Side-chain replacements in a nanobody against a Roadblock/LAMTOR2 domain

The target, a Roadblock/LAMTOR2 domain-containing protein from Parachela: MAEELKRSIQEVMKATPGVRGVVIGDRDGVPILRVHDETVPETAFRPGFLSSVGFATDQASKLGHGKARHIISIHERHQMIHFQMDPLILTVIADADANTGILLSLDKELSDVMEAVRIAVQ

The starting nanobody: QVQLVESGGGLVQAGGSLRLSCAASGFTFSNYAMHWYRQAPGKEREWVAAIEAKSGKAHYADSVKGRFTISRDNAKNTVYLQMNSLKPEDTAVYYCNVLILEGGEIVDDYWGQGTQVTVSA

Computed backbone of the complex, before any changes:
Amino acid sequence: MAEELKRSIQEVMKATPGVRGVVIGDRDGVPILRVHDETVPETAFRPGFLSSVGFATDQASKLGHGKARHIISIHERHQMIHFQMDPLILTVIADADANTGILLSLDKELSDVMEAVRIAVQ
Amino acid sequence: QVQLVESGGGLVQAGGSLRLSCAASGFTFSNYAMHWYRQAPGKEREWVAAIEAKSGKAHYADSVKGRFTISRDNAKNTVYLQMNSLKPEDTAVYYCNVLILEGGEIVDDYWGQGTQVTVSA
């Protein structure tokens, strides 16, 4: 299954231009499953940064617009989308010039993988 | 070493029932969620059902909800799939599966050999 889950993620990555990595983590941002190429820097998995996404999501949800669904950060080289899929966080790492609108569909494309992981950790 | 052995497959008429079993060994069975997958000829393997380790809560793919029931017997290290109201589209090899975690990360997966289920019209 780890190989089968990773293979499933790889197929979605191949089908989606510019995707460089997919990370599934817990509420604290600790990785449970990772699939990425060598262009993704090791610092992308730094616990301090990943936990800060959880904090930002909590604060954004207090602004009177309801629960935040995801966080998008766009940088010089990469963009990242952090999908809130309680109790998990799905993080997509892509080229900065990748189509953000297409990337926003990946939570649906990976829904079966996310369900399998969610059940495995409970 | 981890082993998963499925049994209970066979040929059945549409509308019929089968009960699959998966006997597990080589790990602490009660600590892990167990999954059923299936693969029809020429198709990708698809998830069917899972049962949680602690709560025993069952989860199902939409295509089998209401017809299939997953259960586990921790004393026998066995997970079951009761399949009712079978349809020809349920024809597949059925596999049980476990994901092994260490330190919160998924580090390995294990699969049984599969058991063939064939549903005739």

The site comprised the target's two terminal helices and a strand bearing Ile32 and Arg34. Binder Ala33, His35, Ala50 and His59 gathered around Ile119 of the C-terminal helix, while CDR3 reached that helix, the strand and the N-terminus. Residues are numbered sequentially, without an antibody numbering scheme. All structures and binding outcomes were computed, not measured. Each trial was compared with the best design so far, called the parent sequence.

Trial 1. With His59Glu in CDR2, the target was predicted to find the binder a much looser partner. His59 had rested against target Ile119, whereas the variant had no reliable docking arrangement. A carboxylate was probably a poor neighbor for that hydrophobic side chain.

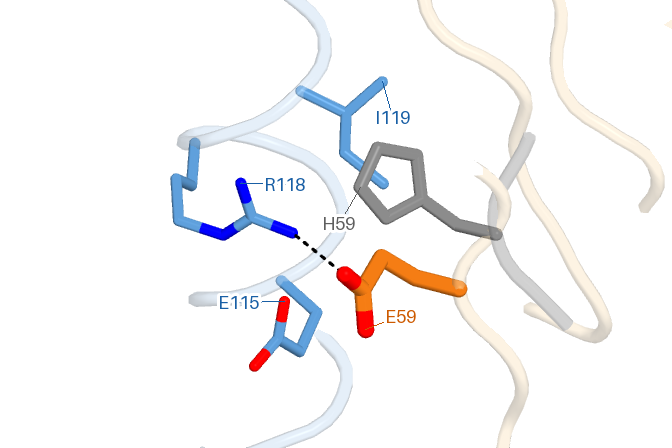
His59Glu near target Glu115, Arg118 and Ile119, with the old side chain gray, the new one orange and target residues blue. Here and below, any dashes link polar atoms that lie close in one sampled model; the text goes by what most predictions agree on, which may be fewer bonds.

Trial 2. When Leu99Ile with Val107Thr, both in CDR3, was set against the parent sequence, the predicted advantage lay with the parent. Leu99 had contacted target Leu5 and Ala120, and Val107 had grazed target Ala2. The variant's placement was uncertain, and the effects of altered branching and a new hydroxyl could not be separated.

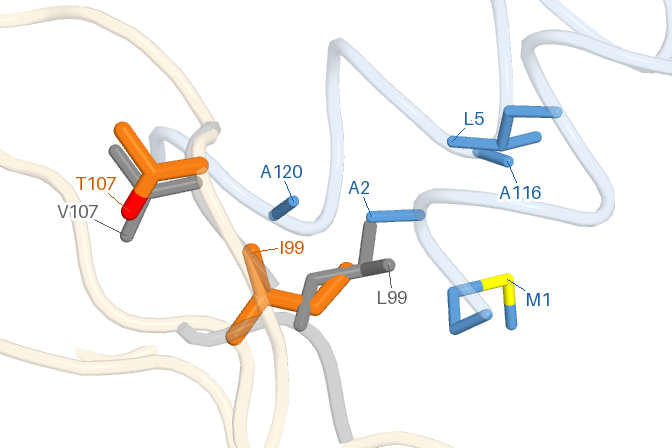
Leu99Ile and Val107Thr with target Met1, Ala2, Leu5, Ala116 and Ala120.

Trial 3. Gly104Glu in CDR3 was, in short, far worse for predicted binding. Gly104 had only brushed target Pro31 and Ile32, yet no dependable complex emerged without it. The loop may have needed glycine's backbone freedom or lacked room for a charged side chain.

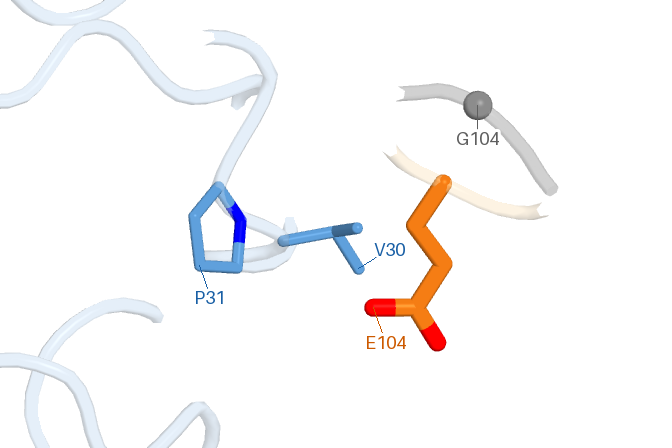
Gly104Glu beside target Val30 and Pro31.

Trial 4. For Lys57Glu with His59Val in CDR2, predicted binding came out better than for the parent sequence. Lys57 had made no consistent contact, but Glu57 formed a salt bridge with target Arg118 and lay against Ile119, which Val59 also touched. Framework Tyr37 and Trp47 gained contacts with target Glu4 and Asp112, respectively. Against this, binder Glu44 approached the like-charged target Glu11, His35 lost target Ile119, and Leu101 lost target Ala120. Charge pairing and nonpolar packing plausibly helped, though neither replacement was tested alone. Both were carried forward.

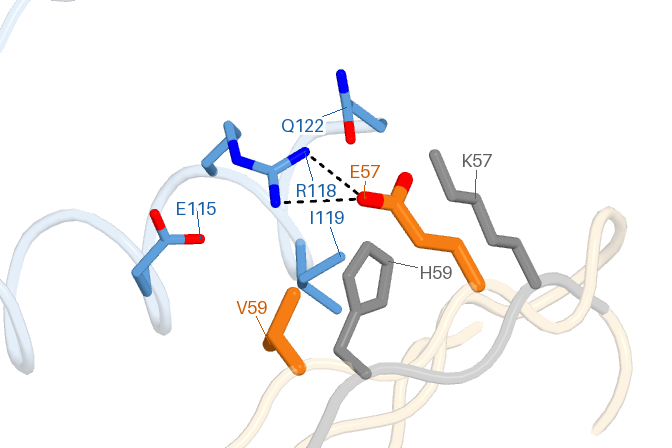
Lys57Glu and His59Val with target Glu115, Arg118, Ile119 and Gln122.

Trial 5. The variant carrying Ala33Thr in CDR1 and Ile51Val in CDR2 was predicted to bind far more weakly than the parent sequence, and it could not be placed with confidence. Ala33 had sat against target Ile119, which Ile51 scarcely reached. Threonine may have crowded that contact, but the shortening at position 51 could also have mattered.

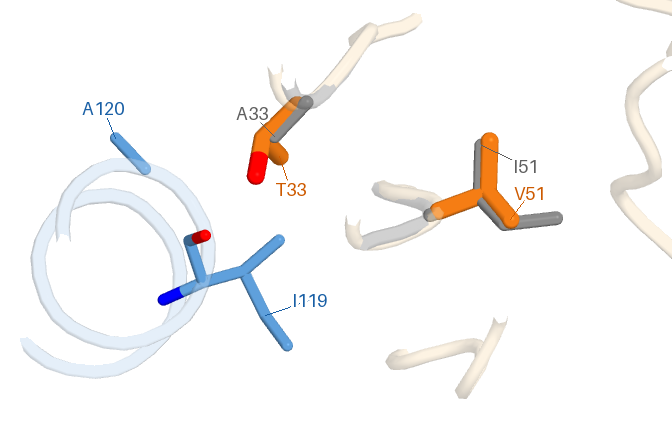
Ala33Thr and Ile51Val, laid onto the parent's pose, with target Ile119 and Ala120.

Trial 6. After Ile51Asp, the binder was expected to hold more loosely. The marginal contact with target Ile119 disappeared, and binder Tyr37 and Trp47 lost contacts with target Glu4, Asp112 and Ala116. Binder His35 and Leu101 regained their earlier contacts, and Glu52 paired with target Arg118, without offsetting the loss. Position 51 usually faces a nanobody's core, so a charge there may have disturbed CDR2.

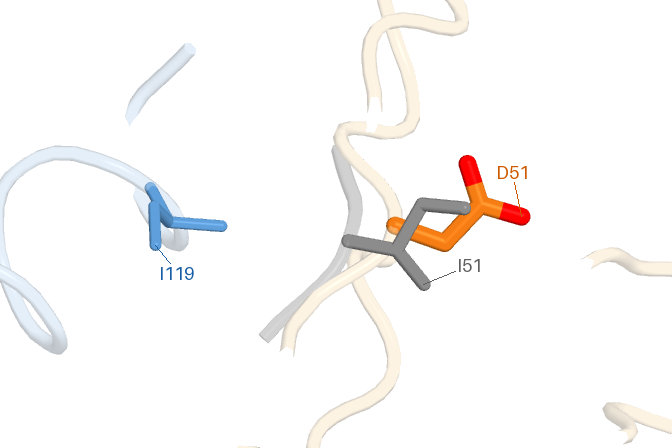
Ile51Asp near target Ile119.

Trial 7. Gly103Ala in CDR3 made the binder a much looser partner in the prediction. Gly103 had hardly touched target Val30, so lost contacts did not explain why the variant lacked a credible binding mode. As at position 104, the loop's shape may have depended on glycine.

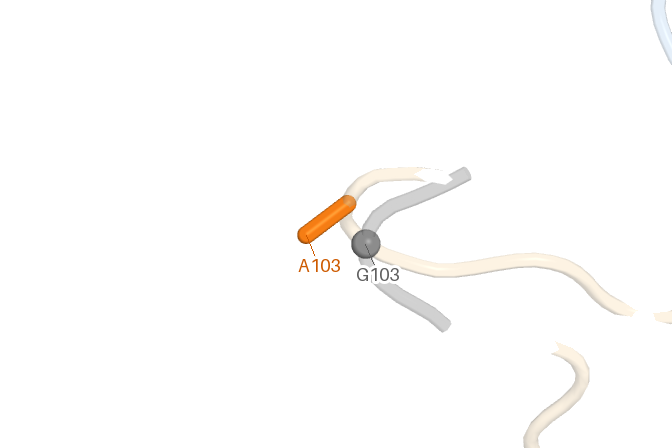
Gly103Ala, with no target residue close enough to be drawn.

Trial 8. Between Asp109Gln in CDR3 and the parent sequence, the predicted advantage went to the variant. Asp109 had contacted target Ala2 and hydrogen-bonded to the backbone of Glu3 and Glu4. Gln109 kept these contacts and added a hydrogen bond to the backbone of target Leu5, although binder Glu105 drew away from target Ile32. The longer, neutral amide probably suited the acidic start of this helix. The replacement was kept.

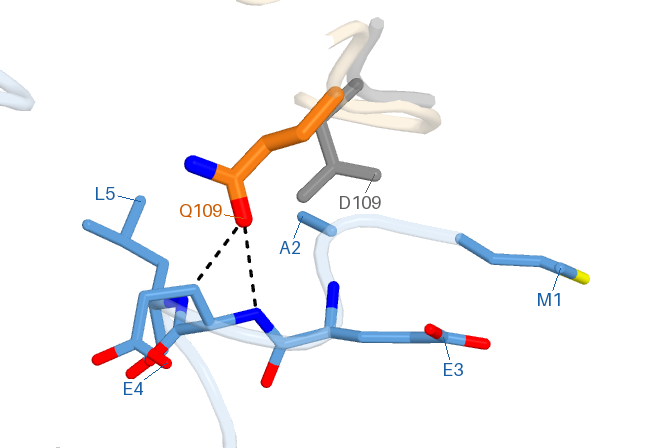
Asp109Gln with target Met1, Ala2, Glu3, Glu4 and Leu5.

Trial 9. Glu105Gln in CDR3 was, in a word, neutral for predicted binding. The salt bridge with target Arg34 gave way to glancing contacts with Pro31 and Ile32, suggesting that the bridge contributed little. The parent sequence was retained.

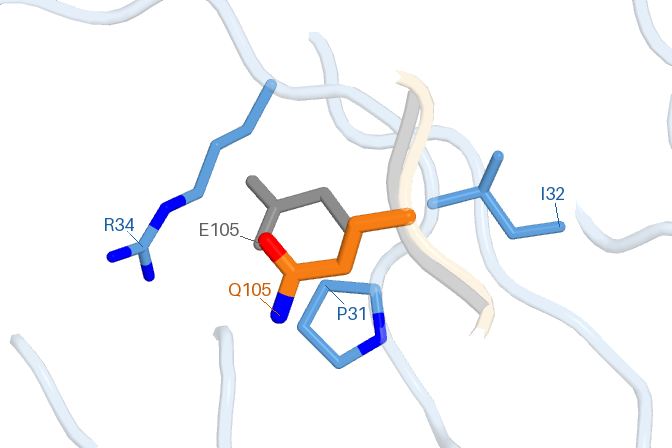
Glu105Gln with target Pro31, Ile32 and Arg34.

Trial 10. For Glu105Phe with Val107Asn, predicted binding came out far worse, with no trustworthy model of the complex. Glu105 had paired with target Arg34, and the backbone of Val107 had hydrogen-bonded to that of target Met1. Since the salt bridge seemed dispensable, the aromatic ring, the polar asparagine or both were likelier causes.

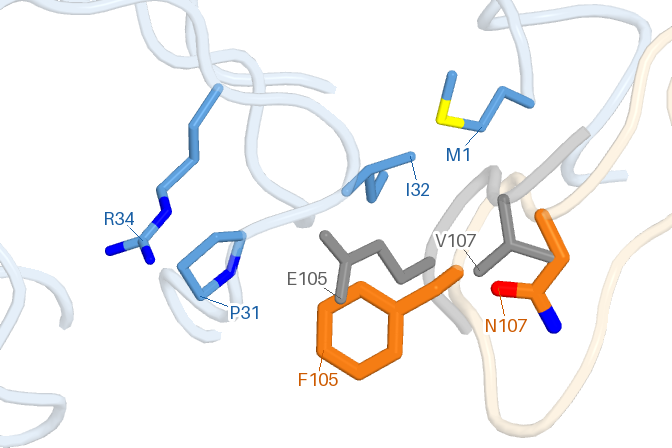
Glu105Phe and Val107Asn with target Met1, Pro31, Ile32 and Arg34.

Trial 11. The Val107Ile variant and the parent sequence were predicted to bind about equally. The hydrogen bond to target Met1 persisted, as was reasonable for a main-chain contact and a similar side chain. The replacement was not adopted.

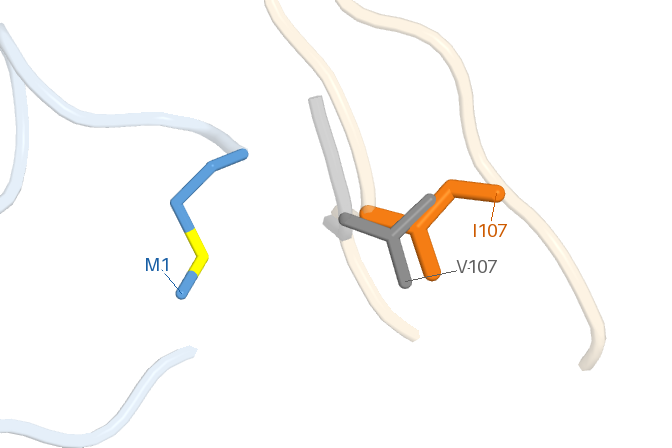
Val107Ile beside target Met1.

Trial 12. After Leu101Val and Ile106Phe in CDR3, the binder was expected to hold far more loosely, and its docking became uncertain. Leu101 had contacted target Val121. Ile106 had nestled against target Ile32 and Val117 while sharing a backbone hydrogen bond with Ile32. Either shortening the first side chain or enlarging the second could have spoiled this hydrophobic fit.

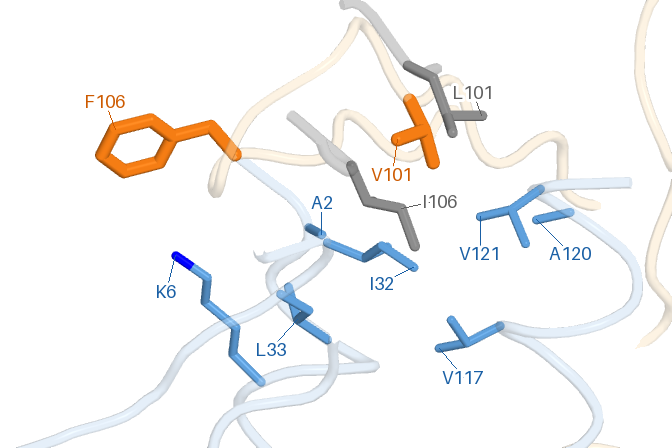
Leu101Val and Ile106Phe, laid onto the parent's pose, with target Ala2, Lys6, Ile32, Leu33, Val117, Ala120 and Val121.

Trial 13. With Leu99Ile alone, the target was predicted to find the binder a tighter partner. Ile99 kept leucine's contacts with target Leu5 and Ala120, while binder Ile106 and Gln109 now also packed against Leu5. The salt bridge from binder Glu105 to target Arg34 was lost. The altered branching apparently let CDR3 close around target Leu5, and the replacement was carried forward. The opposite result in trial 2 may have reflected Val107Thr or the earlier parent sequence.

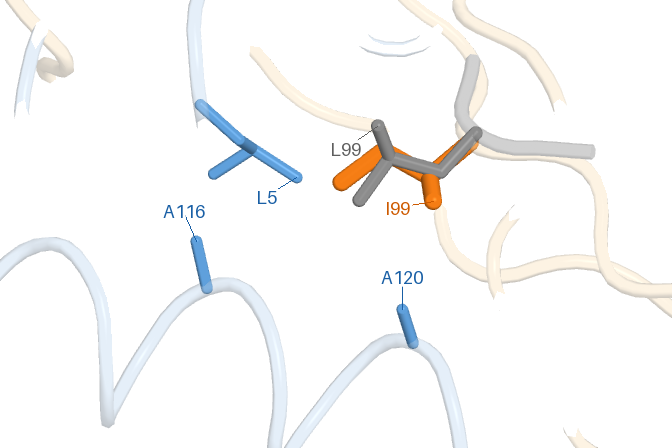
Leu99Ile with target Leu5, Ala116 and Ala120.

Trial 14. When Glu105Phe alone was set against the parent sequence, the predicted advantage lay heavily with the parent. Glu105 had by then only skimmed target Pro31, Ile32 and Arg34, yet the variant found no convincing placement. Because glutamine had been tolerated, the ring's bulk or hydrophobicity seemed more to blame than the missing charge.

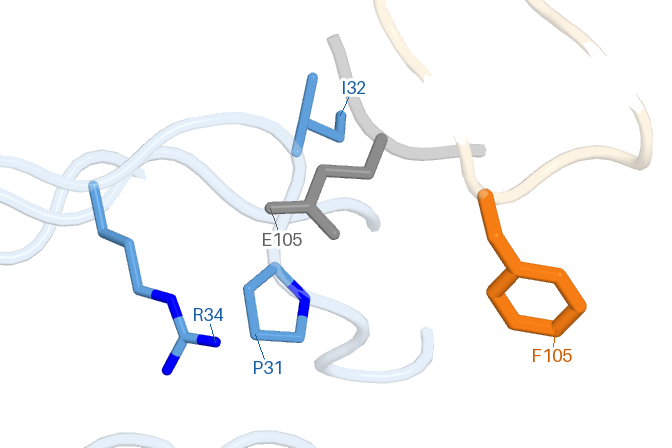
Glu105Phe, laid onto the parent's pose, with target Pro31, Ile32 and Arg34.

Trial 15. His35Met in CDR1 was, in brief, far worse for predicted binding. Met35 kept histidine's contact with target Ala116 and added Ala120. Binder Glu105 regained target Arg34, while Trp47 lost target Glu115. These changes did not account for so large a decline.

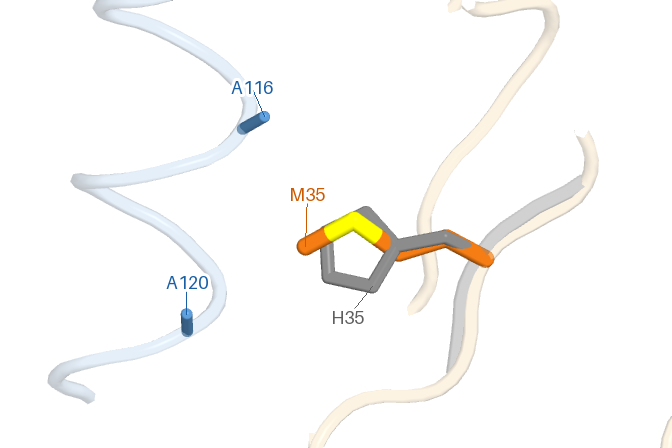
His35Met with target Ala116 and Ala120.

Trial 16. For Ile99Val, predicted binding came out far worse than for the parent sequence. Ile99 had spanned target Leu5 and Ala120, and the variant gave no reliable complex. Valine, one carbon smaller than isoleucine or leucine, probably left that space underfilled.

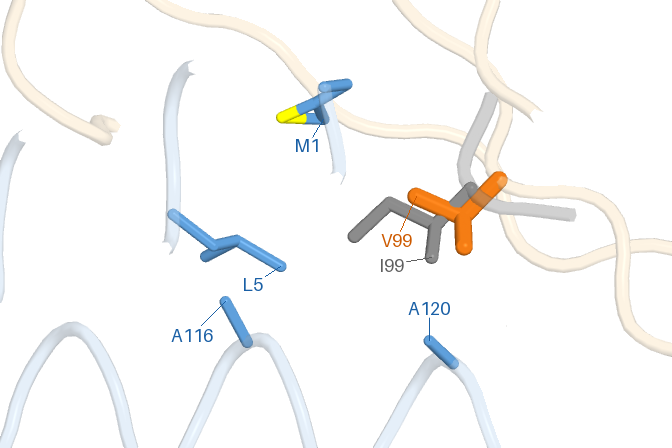
Ile99Val with target Met1, Leu5, Ala116 and Ala120.

The best design came from trial 13 and combined Lys57Glu, His59Val, Leu99Ile and Asp109Gln. Its interface was modelled with confidence, and its predicted binding was far better than that of the starting nanobody.

Its sequence: QVQLVESGGGLVQAGGSLRLSCAASGFTFSNYAMHWYRQAPGKEREWVAAIEAKSGEAVYADSVKGRFTISRDNAKNTVYLQMNSLKPEDTAVYYCNVIILEGGEIVDQYWGQGTQVTVSA

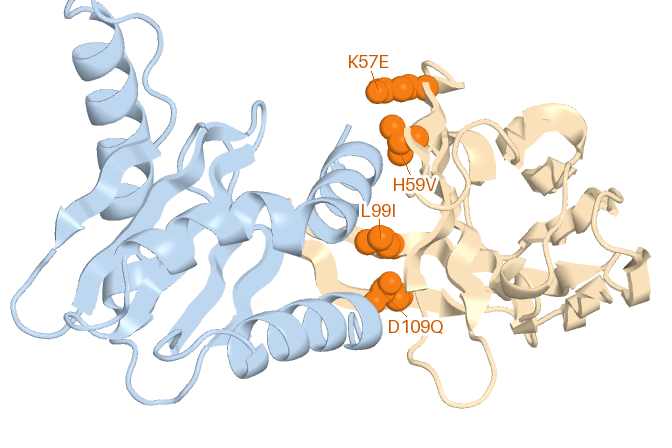
The whole final complex, with the target pale blue, the binder pale orange and side chains that differ from the start as orange spheres.

The predictions favored a close hydrophobic fit across the target's terminal helices. Binder Ala33, Ala50 and Val59 surrounded target Ile119, with acidic Glu57 facing Arg118. Aliphatic Ile99, Leu101 and Ile106 covered target Leu5, Ile32, Val117, Ala120 and Val121, and neutral Gln109 hydrogen-bonded to the N-terminal backbone. Framework Tyr37, Trp47 and Trp111 added aromatic contacts with both helices.

The predictions also favored keeping binder His35, Ile51, Gly103 and Gly104, while allowing glutamate or glutamine at 105 and valine or isoleucine at 107. They disfavored acidic residues at 51, 59 and 104, alanine at 103, methionine at 35, valine at 99 and phenylalanine at 105.